Target: putative restriction endonuclease domain-containing protein from Campylobacterales.

Target sequence: MAPAPMVTHQALANMIAHQLTSASEECEACMVASEVDWKISDDTVLRPDVVLVCNEQNDAYLTKAPEIVVEVISKATAKRDEKYKFEIYEKEKVKYYVLIYPDDLKAKVYKLDDKKFDKQGDFTQETFHFEETACDVSVDFERVFRKFRK

Starting minibinder sequence: SREELRRMLLEAAEELRRRYGIDLEVDPEGWVRLPDGDAVRVPDANEVEITEDDDEITLTMTYRDDDGEVLGTLEIIFSREGYALDVIRR

The two are predicted to dock like this:
Amino acid sequence: MAPAPMVTHQALANMIAHQLTSASEECEACMVASEVDWKISDDTVLRPDVVLVCNEQNDAYLTKAPEIVVEVISKATAKRDEKYKFEIYEKEKVKYYVLIYPDDLKAKVYKLDDKKFDKQGDFTQETFHFEETACDVSVDFERVFRKFRK
Amino acid sequence: SREELRRMLLEAAEELRRRYGIDLEVDPEGWVRLPDGDAVRVPDANEVEITEDDDEITLTMTYRDDDGEVLGTLEIIFSREGYALDVIRR
């Protein structure tokens, strides 16, 4: 049984991290990081694929909720990303949760609204603007998915 | 003790690898690192069990007192392909 392609997952994560980093270049309050530990509590650490986190001063791991979390999904991990992590990110007040689906070449974006994630839509070719974050950032999903289209 | 728990977790991790191809990393402080990089700290537990049901493998860590009462559990559920599907604390 073949696992999900690691190259495609990493390439998609890199594309989003690049766009977020470029969009936040003038923003001193925030940084974009990949595969860093976020210590949520004394017994739970998550390692999101990509984050945009603001006003973090700890260099060993993140202690503040990122404003944007991105997870790249495989079929085998979808339940965990869509339920377990979804509920944690919501409870911990992550402002935006982005799920990238390599098999469908689409993104689902959720925005925290009154303690609940509200789905903003499915995106394949659009630019999404992440409002109410400490930095003005956007992601161009057409460019994120362009190289993987048949 | 935490030393005994770590020994049981290392034995369980080896069994998960040997029997199911599941990679679980155990550190000296009792954290377990899941295959996707997430980590959970195992509570004070005195029983560690691996069970298999359908196409899922469950690692269960239980704290049972001297009277046999379960005071807490941590379950980690894996697919046969080695992906962590769920983490349940009770």

All structures and outcomes described here are computed, and none has been measured.

## Mutant 1: L34E/L85E

L34E/L85E is predicted to improve binding. Binder Leu34 (strand 2) and Leu85 (strand 7) only graze the target around Arg80. As glutamates they form salt bridges with target Arg80 and Lys79, respectively, while binder Asp36 loses its bridge to target Lys85. Acidic side chains probably suit this basic helix, although neither substitution can be credited separately. This mutant becomes the working design.

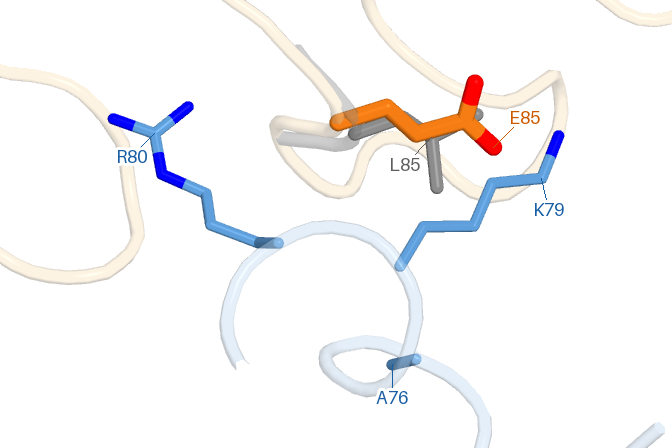
L85E is shown with target Ala76, Lys79 and Arg80, with the old side chain in gray, the new one in orange and target residues in blue. Each close-up shows one of several predicted models, with close polar atoms joined by dashes; the text follows the consensus of the predictions, so the two can differ.

## Mutant 2: V40F

With V40F, the modelled interaction gets stronger. Binder Val40, in strand 3, only brushes target Asp43, whereas phenylalanine rests against target Thr44, Leu46 and Tyr84, apparently covering a surface that valine cannot reach. Binder Tyr83 also gains contact with target Lys75, and binder Ala84 and Glu85 gain backbone hydrogen bonds to target Ala76 and Arg80. Binder Asp36 and Asp38 lose their salt bridges to that arginine. V40F is carried forward.

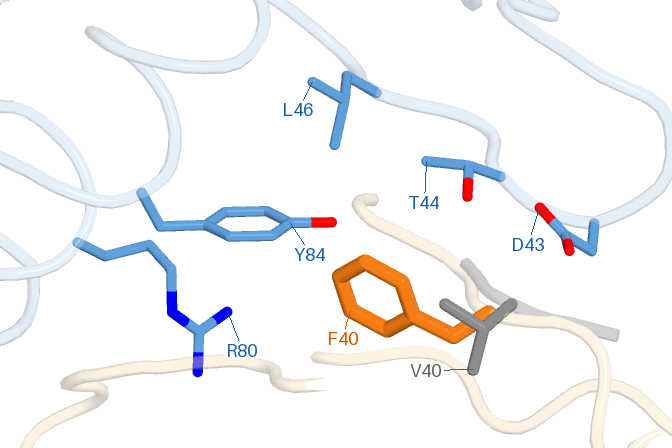
V40F is shown with target Asp43, Thr44, Leu46, Arg80 and Tyr84.

## Mutant 3: Y83S

Y83S is predicted to weaken binding greatly. The binder's loop tyrosine lies against target Lys75 and Ala76, and serine keeps only the Ala76 contact. It is probably too short to replace the ring alongside the lysine. The working design keeps Tyr83.

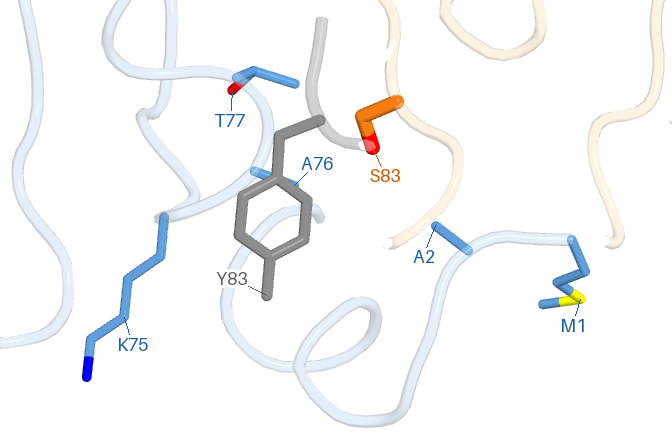
Y83S is shown with target Met1, Ala2, Lys75, Ala76 and Thr77.

## Mutant 4: A84P/E85L

A84P/E85L is predicted to be roughly neutral. Proline at binder loop position 84 loses the backbone hydrogen bond to target Ala76 but adds contact with Thr77. Binder Leu85 gives up contact with target Lys79 while its backbone still bonds to Arg80. Elsewhere, binder Gly21 gains backbone bonds to target Met1 and Ala2, binder Asp38 regains target Arg80, and binder Tyr83 leaves target Lys75. These gains and losses may cancel, and the pair is not adopted.

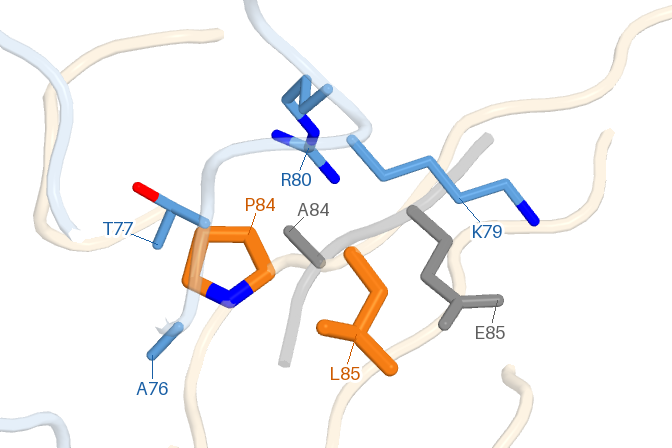
A84P/E85L is shown with target Ala76, Thr77, Lys79 and Arg80.

## Mutant 5: A39W/R41K

A39W/R41K is predicted to impair binding severely. In the working design, Ala39 (strand 3) and Arg41 (the following loop) pair their backbones with target Val45 and Asp43. The mutant cannot be placed reliably on the target, so its contacts are unknown. Tryptophan may crowd the pairing, but the lysine could also contribute. Neither is kept.

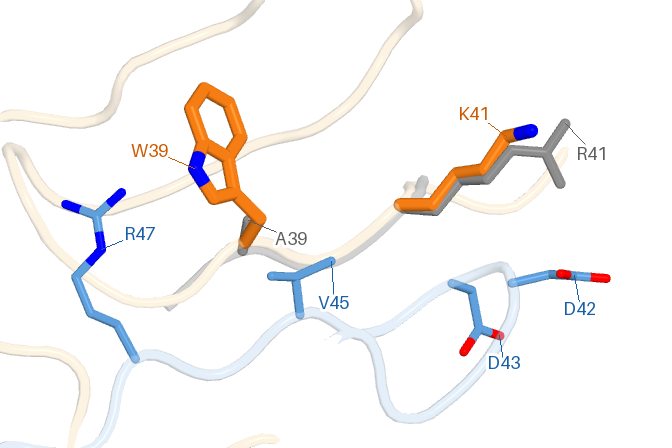
A39W/R41K is shown with target Asp42, Asp43, Val45 and Arg47.

## Mutant 6: D86E

With D86E, the modelled interaction gets much weaker. Binder Asp86, in strand 7, skims target Arg80, Lys83 and Tyr84, while glutamate holds no consistent contact. Despite some gains elsewhere, binder Phe40, Tyr83 and Ala84 lose their links to target Leu46, Lys75 and Ala76, respectively. The longer side chain may disturb how the binder sits, though its own contacts do not explain so large an effect. Asp86 stays.

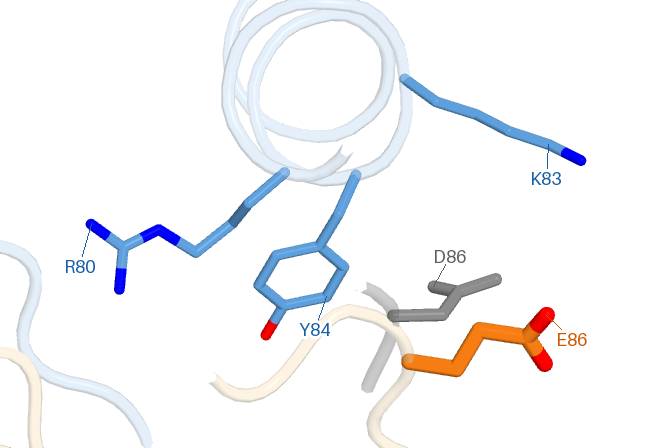
D86E is shown with target Arg80, Lys83 and Tyr84.

## Mutant 7: G37E

G37E is predicted to be strongly deleterious. Binder Gly37, in strand 3, makes glancing contact with target Asp37, Val45 and Arg47, and the mutant has no dependable binding orientation. Added bulk, added charge or lost backbone flexibility could each be responsible. The glycine is retained.

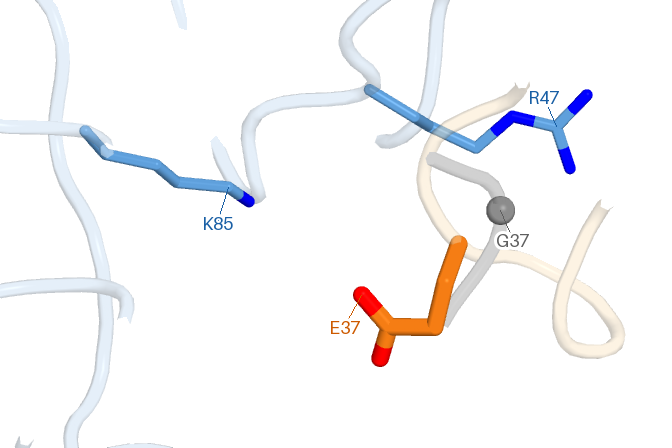
G37E is shown with target Arg47 and Lys85.

## Mutant 8: E34Y/D38K

E34Y/D38K is predicted to weaken binding sharply. Binder Glu34 pairs with target Arg80, while binder Asp38, in strand 3, bridges to target Lys85, contacts Leu46 and hydrogen-bonds to the Arg47 backbone. The mutant's placement is uncertain. Removing both acids and adding a positive charge plausibly conflicts with this basic surface, although the individual effects are unresolved. Both acids remain in the working design.

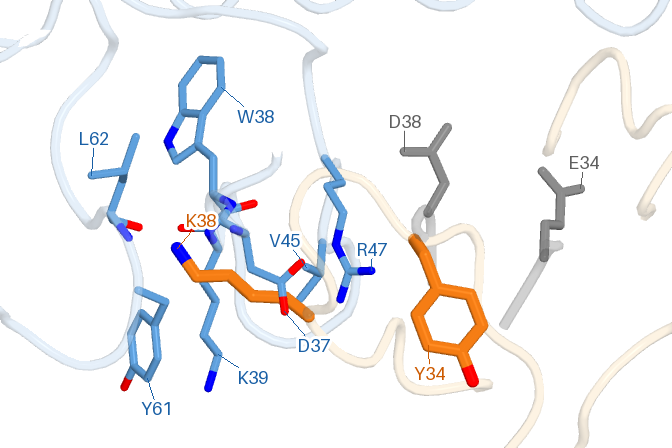
E34Y/D38K, overlaid on the earlier design's pose, is shown with target Asp37, Trp38, Lys39, Val45, Arg47, Tyr61 and Leu62.

## Mutant 9: G37A

G37A makes the modelled interaction much weaker. As with glutamate, no reliable complex emerges when binder Gly37 is replaced. Because even a methyl group is poorly tolerated, tight space or a backbone shape that favors glycine is a likelier explanation than charge. The substitution is discarded.

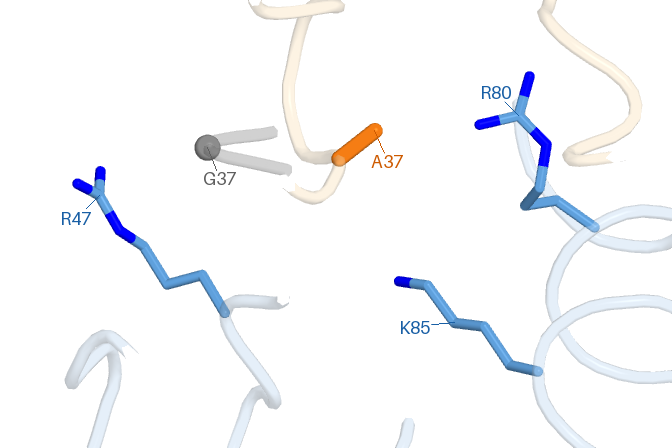
G37A, overlaid on the earlier design's pose, is shown with target Arg47, Arg80 and Lys85.

## Mutant 10: R33Q

R33Q is predicted to impair binding substantially. Binder Arg33, in strand 2, forms a salt bridge with target Asp37 while lying near the like-charged Arg47. Glutamine loses the bridge and only brushes Arg47, and the backbone bond from binder Glu85 to target Arg80 disappears. The salt bridge seems to outweigh any nearby repulsion, and Arg33 is kept.

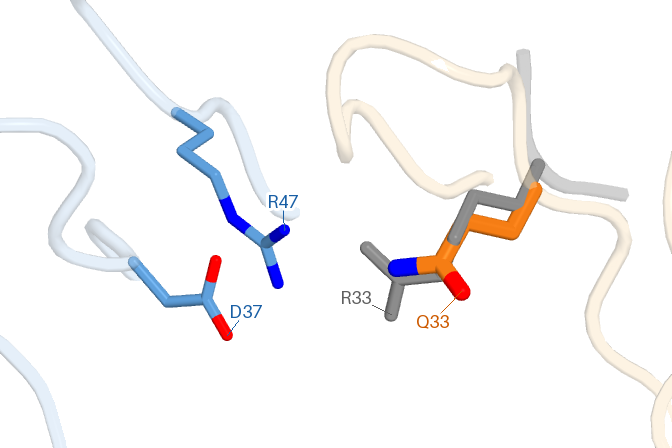
R33Q is shown with target Asp37 and Arg47.

## Mutant 11: Y83F/A84V

Y83F/A84V is predicted to be highly deleterious. Binder Phe83 still meets target Ala76 but not Lys75, and binder Val84 meets target Arg80 but lacks the backbone bond to Ala76. Binder Glu85 also loses its backbone bond to target Arg80. The missing hydroxyl, the branched valine or both may unsettle this loop. The working design is unchanged.

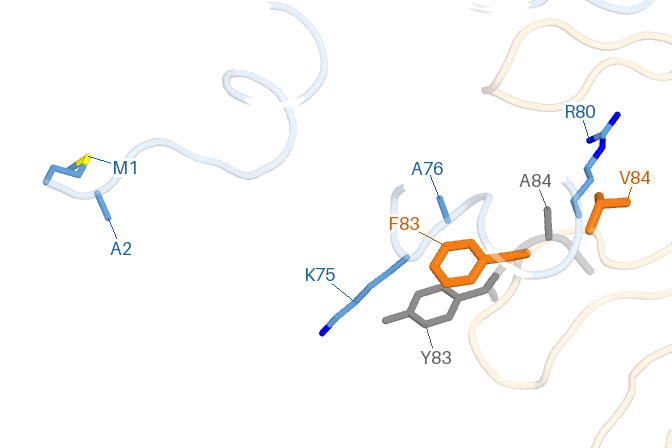
Y83F/A84V is shown with target Met1, Ala2, Lys75, Ala76 and Arg80.

## Mutant 12: D36E/R89P

With D36E/R89P, the modelled interaction gets far weaker. Glutamate at binder loop position 36 firms up a faint contact with target Thr77. In strand 7, however, proline removes the salt bridge, hydrogen bond and packing between binder Arg89 and target Asp43, and it may distort the strand. Binder Phe40, Tyr83 and Ala84 also lose contacts. R89P is the likelier cause but is not tested alone, and neither substitution is adopted.

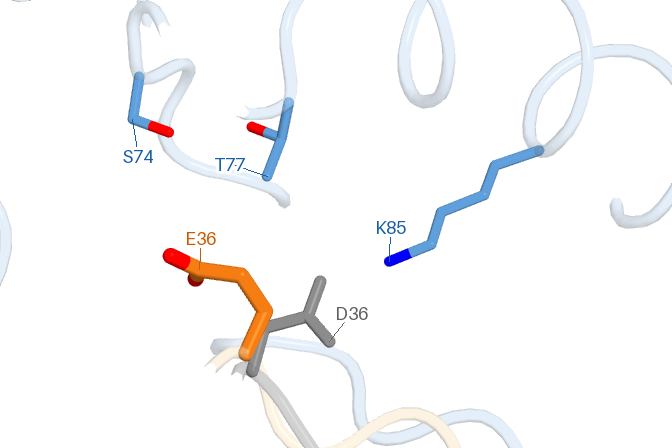
D36E is shown with target Ser74, Thr77 and Lys85.

## Mutant 13: Y83F/V87A

Y83F/V87A is predicted to weaken binding greatly. The pair removes the hydroxyl of binder Tyr83 and shortens Val87, which leans from strand 7 onto target Tyr84. Weaker anchoring at either site is plausible, but the modelled complex is too uncertain to assign new contacts. Both original residues stay.

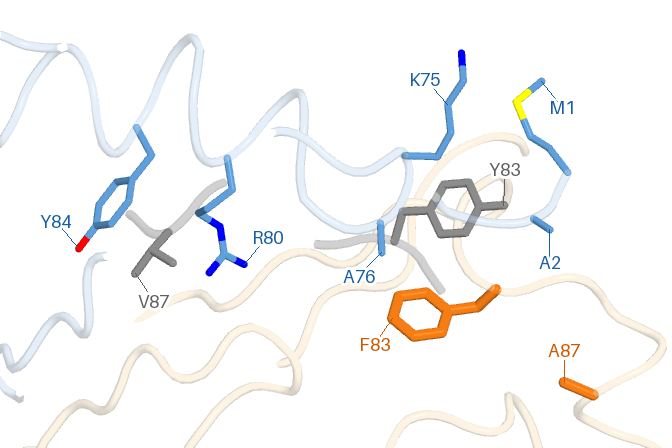
Y83F/V87A, overlaid on the earlier design's pose, is shown with target Met1, Ala2, Lys75, Ala76, Arg80 and Tyr84.

## Mutant 14: R33D/D38L

R33D/D38L is predicted to impair binding severely, and no reliable placement is found. Aspartate at binder position 33 would face the like-charged target Asp37. Leucine at binder position 38 cannot make the acid's polar bonds to target Lys85 and the Arg47 backbone. Either change could account for the result, and the pair is dropped.

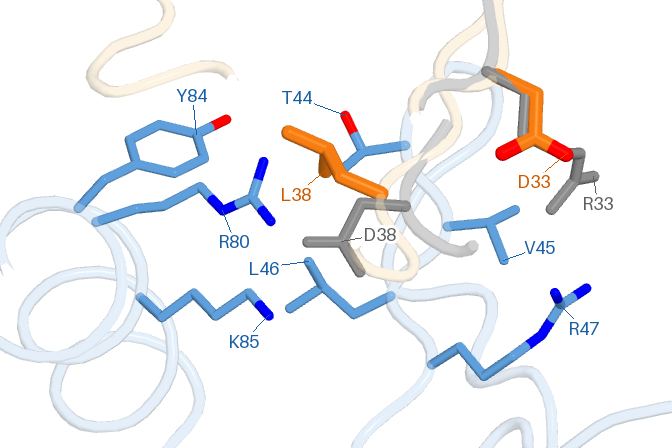
R33D/D38L is shown with target Thr44, Val45, Leu46, Arg47, Arg80, Tyr84 and Lys85.

## Mutant 15: V87Q

V87Q leaves the modelled interaction much weaker. Glutamine loses valine's contact with target Tyr84, and the binder shifts. Binder Asp36 regains target Arg80, but binder Phe40, Tyr83 and Ala84 lose their links to target Leu46, Lys75 and Ala76. The site appears to prefer a compact nonpolar side chain with enough bulk to reach the ring, which also fits the mutant containing V87A. Val87 is retained.

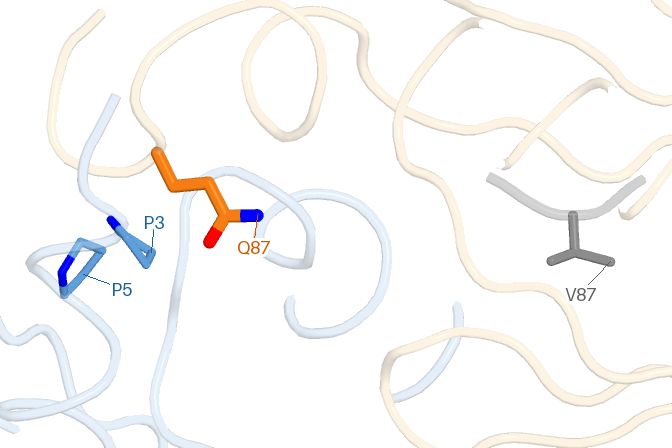
V87Q is shown with target Pro3 and Pro5, with the old binder overlaid on the new pose.

## Mutant 16: D44N

D44N is predicted to strengthen binding. Neither residue at this binder loop position makes a consistent target contact, so the effect appears indirect. Binder Arg41 gains a salt bridge with target Asp42 and a hydrogen bond to its backbone, and binder Arg89 gains a hydrogen bond to target Thr44. Binder Glu85 loses its backbone bond to target Arg80. Removing a negative charge may free the arginines to engage the target's acidic loop. D44N joins the working design.

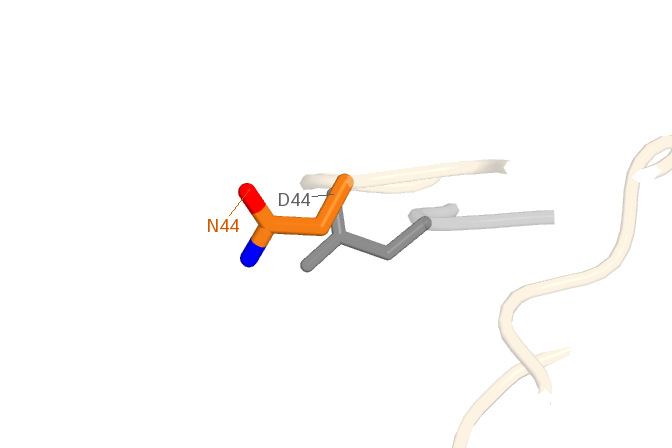
D44N is shown with no target residue near enough to be drawn.

## Mutant 17: P35A/F40S

P35A/F40S is predicted to be strongly deleterious. Binder loop position 35 loses only a faint contact with target Ala2. Binder Ser40 merely grazes target Asp43 and Thr44, giving up the ring's packing against Thr44, Leu46 and Tyr84, and binder Tyr83 and Ala84 lose the contacts gained with V40F. That earlier result points to the missing ring, although P35A may contribute. Neither substitution is kept.

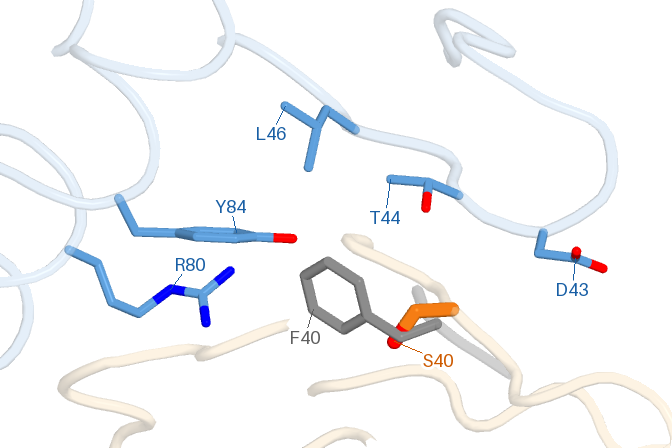
F40S is shown with target Asp43, Thr44, Leu46, Arg80 and Tyr84.

## Final design and target preferences

The best design carries L34E/V40F/D44N/L85E, and its modelled interaction is much stronger than that of the starting design, with a confidently predicted interface.

Final sequence: SREELRRMLLEAAEELRRRYGIDLEVDPEGWVREPDGDAFRVPNANEVEITEDDDEITLTMTYRDDDGEVLGTLEIIFSREGYAEDVIRR

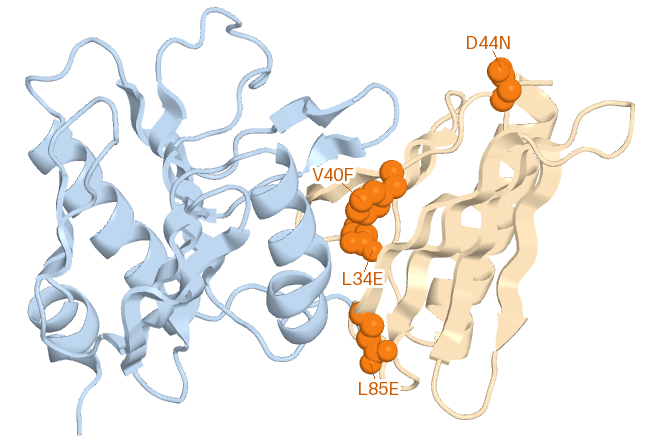
The final complex is shown with the target in pale blue, the binder in pale orange and the side chains that differ from the start as orange spheres.

The predictions favor a binder whose Ala39 and Arg41 pair backbones with target Val45 and Asp43, supported by nonpolar packing. An aromatic residue at binder position 40 covers target Thr44, Leu46 and Tyr84, and a valine at 87 meets the same tyrosine. Binder Trp31 lies along target Asp42 to Val45 but is never varied. Binder Tyr83 and Ala84 hold the target loop at Lys75 and Ala76.

Around this center, the predictions favor matched charges. Acids at binder positions 34, 36, 38 and 85 face target Lys79, Arg80 and Lys85, while arginines at 33, 41 and 89 meet target Asp37, Asp42 and Asp43. Neutral asparagine is preferred to aspartate at binder position 44.

Single substitutions in the binder argue against replacing Gly37, lengthening Asp86, shrinking Tyr83, neutralizing Arg33 or making Val87 polar. Paired substitutions suggest, less directly, avoiding bulk at 39, serine at 40, phenylalanine at 83, proline at 89 and loss of the acid at 38.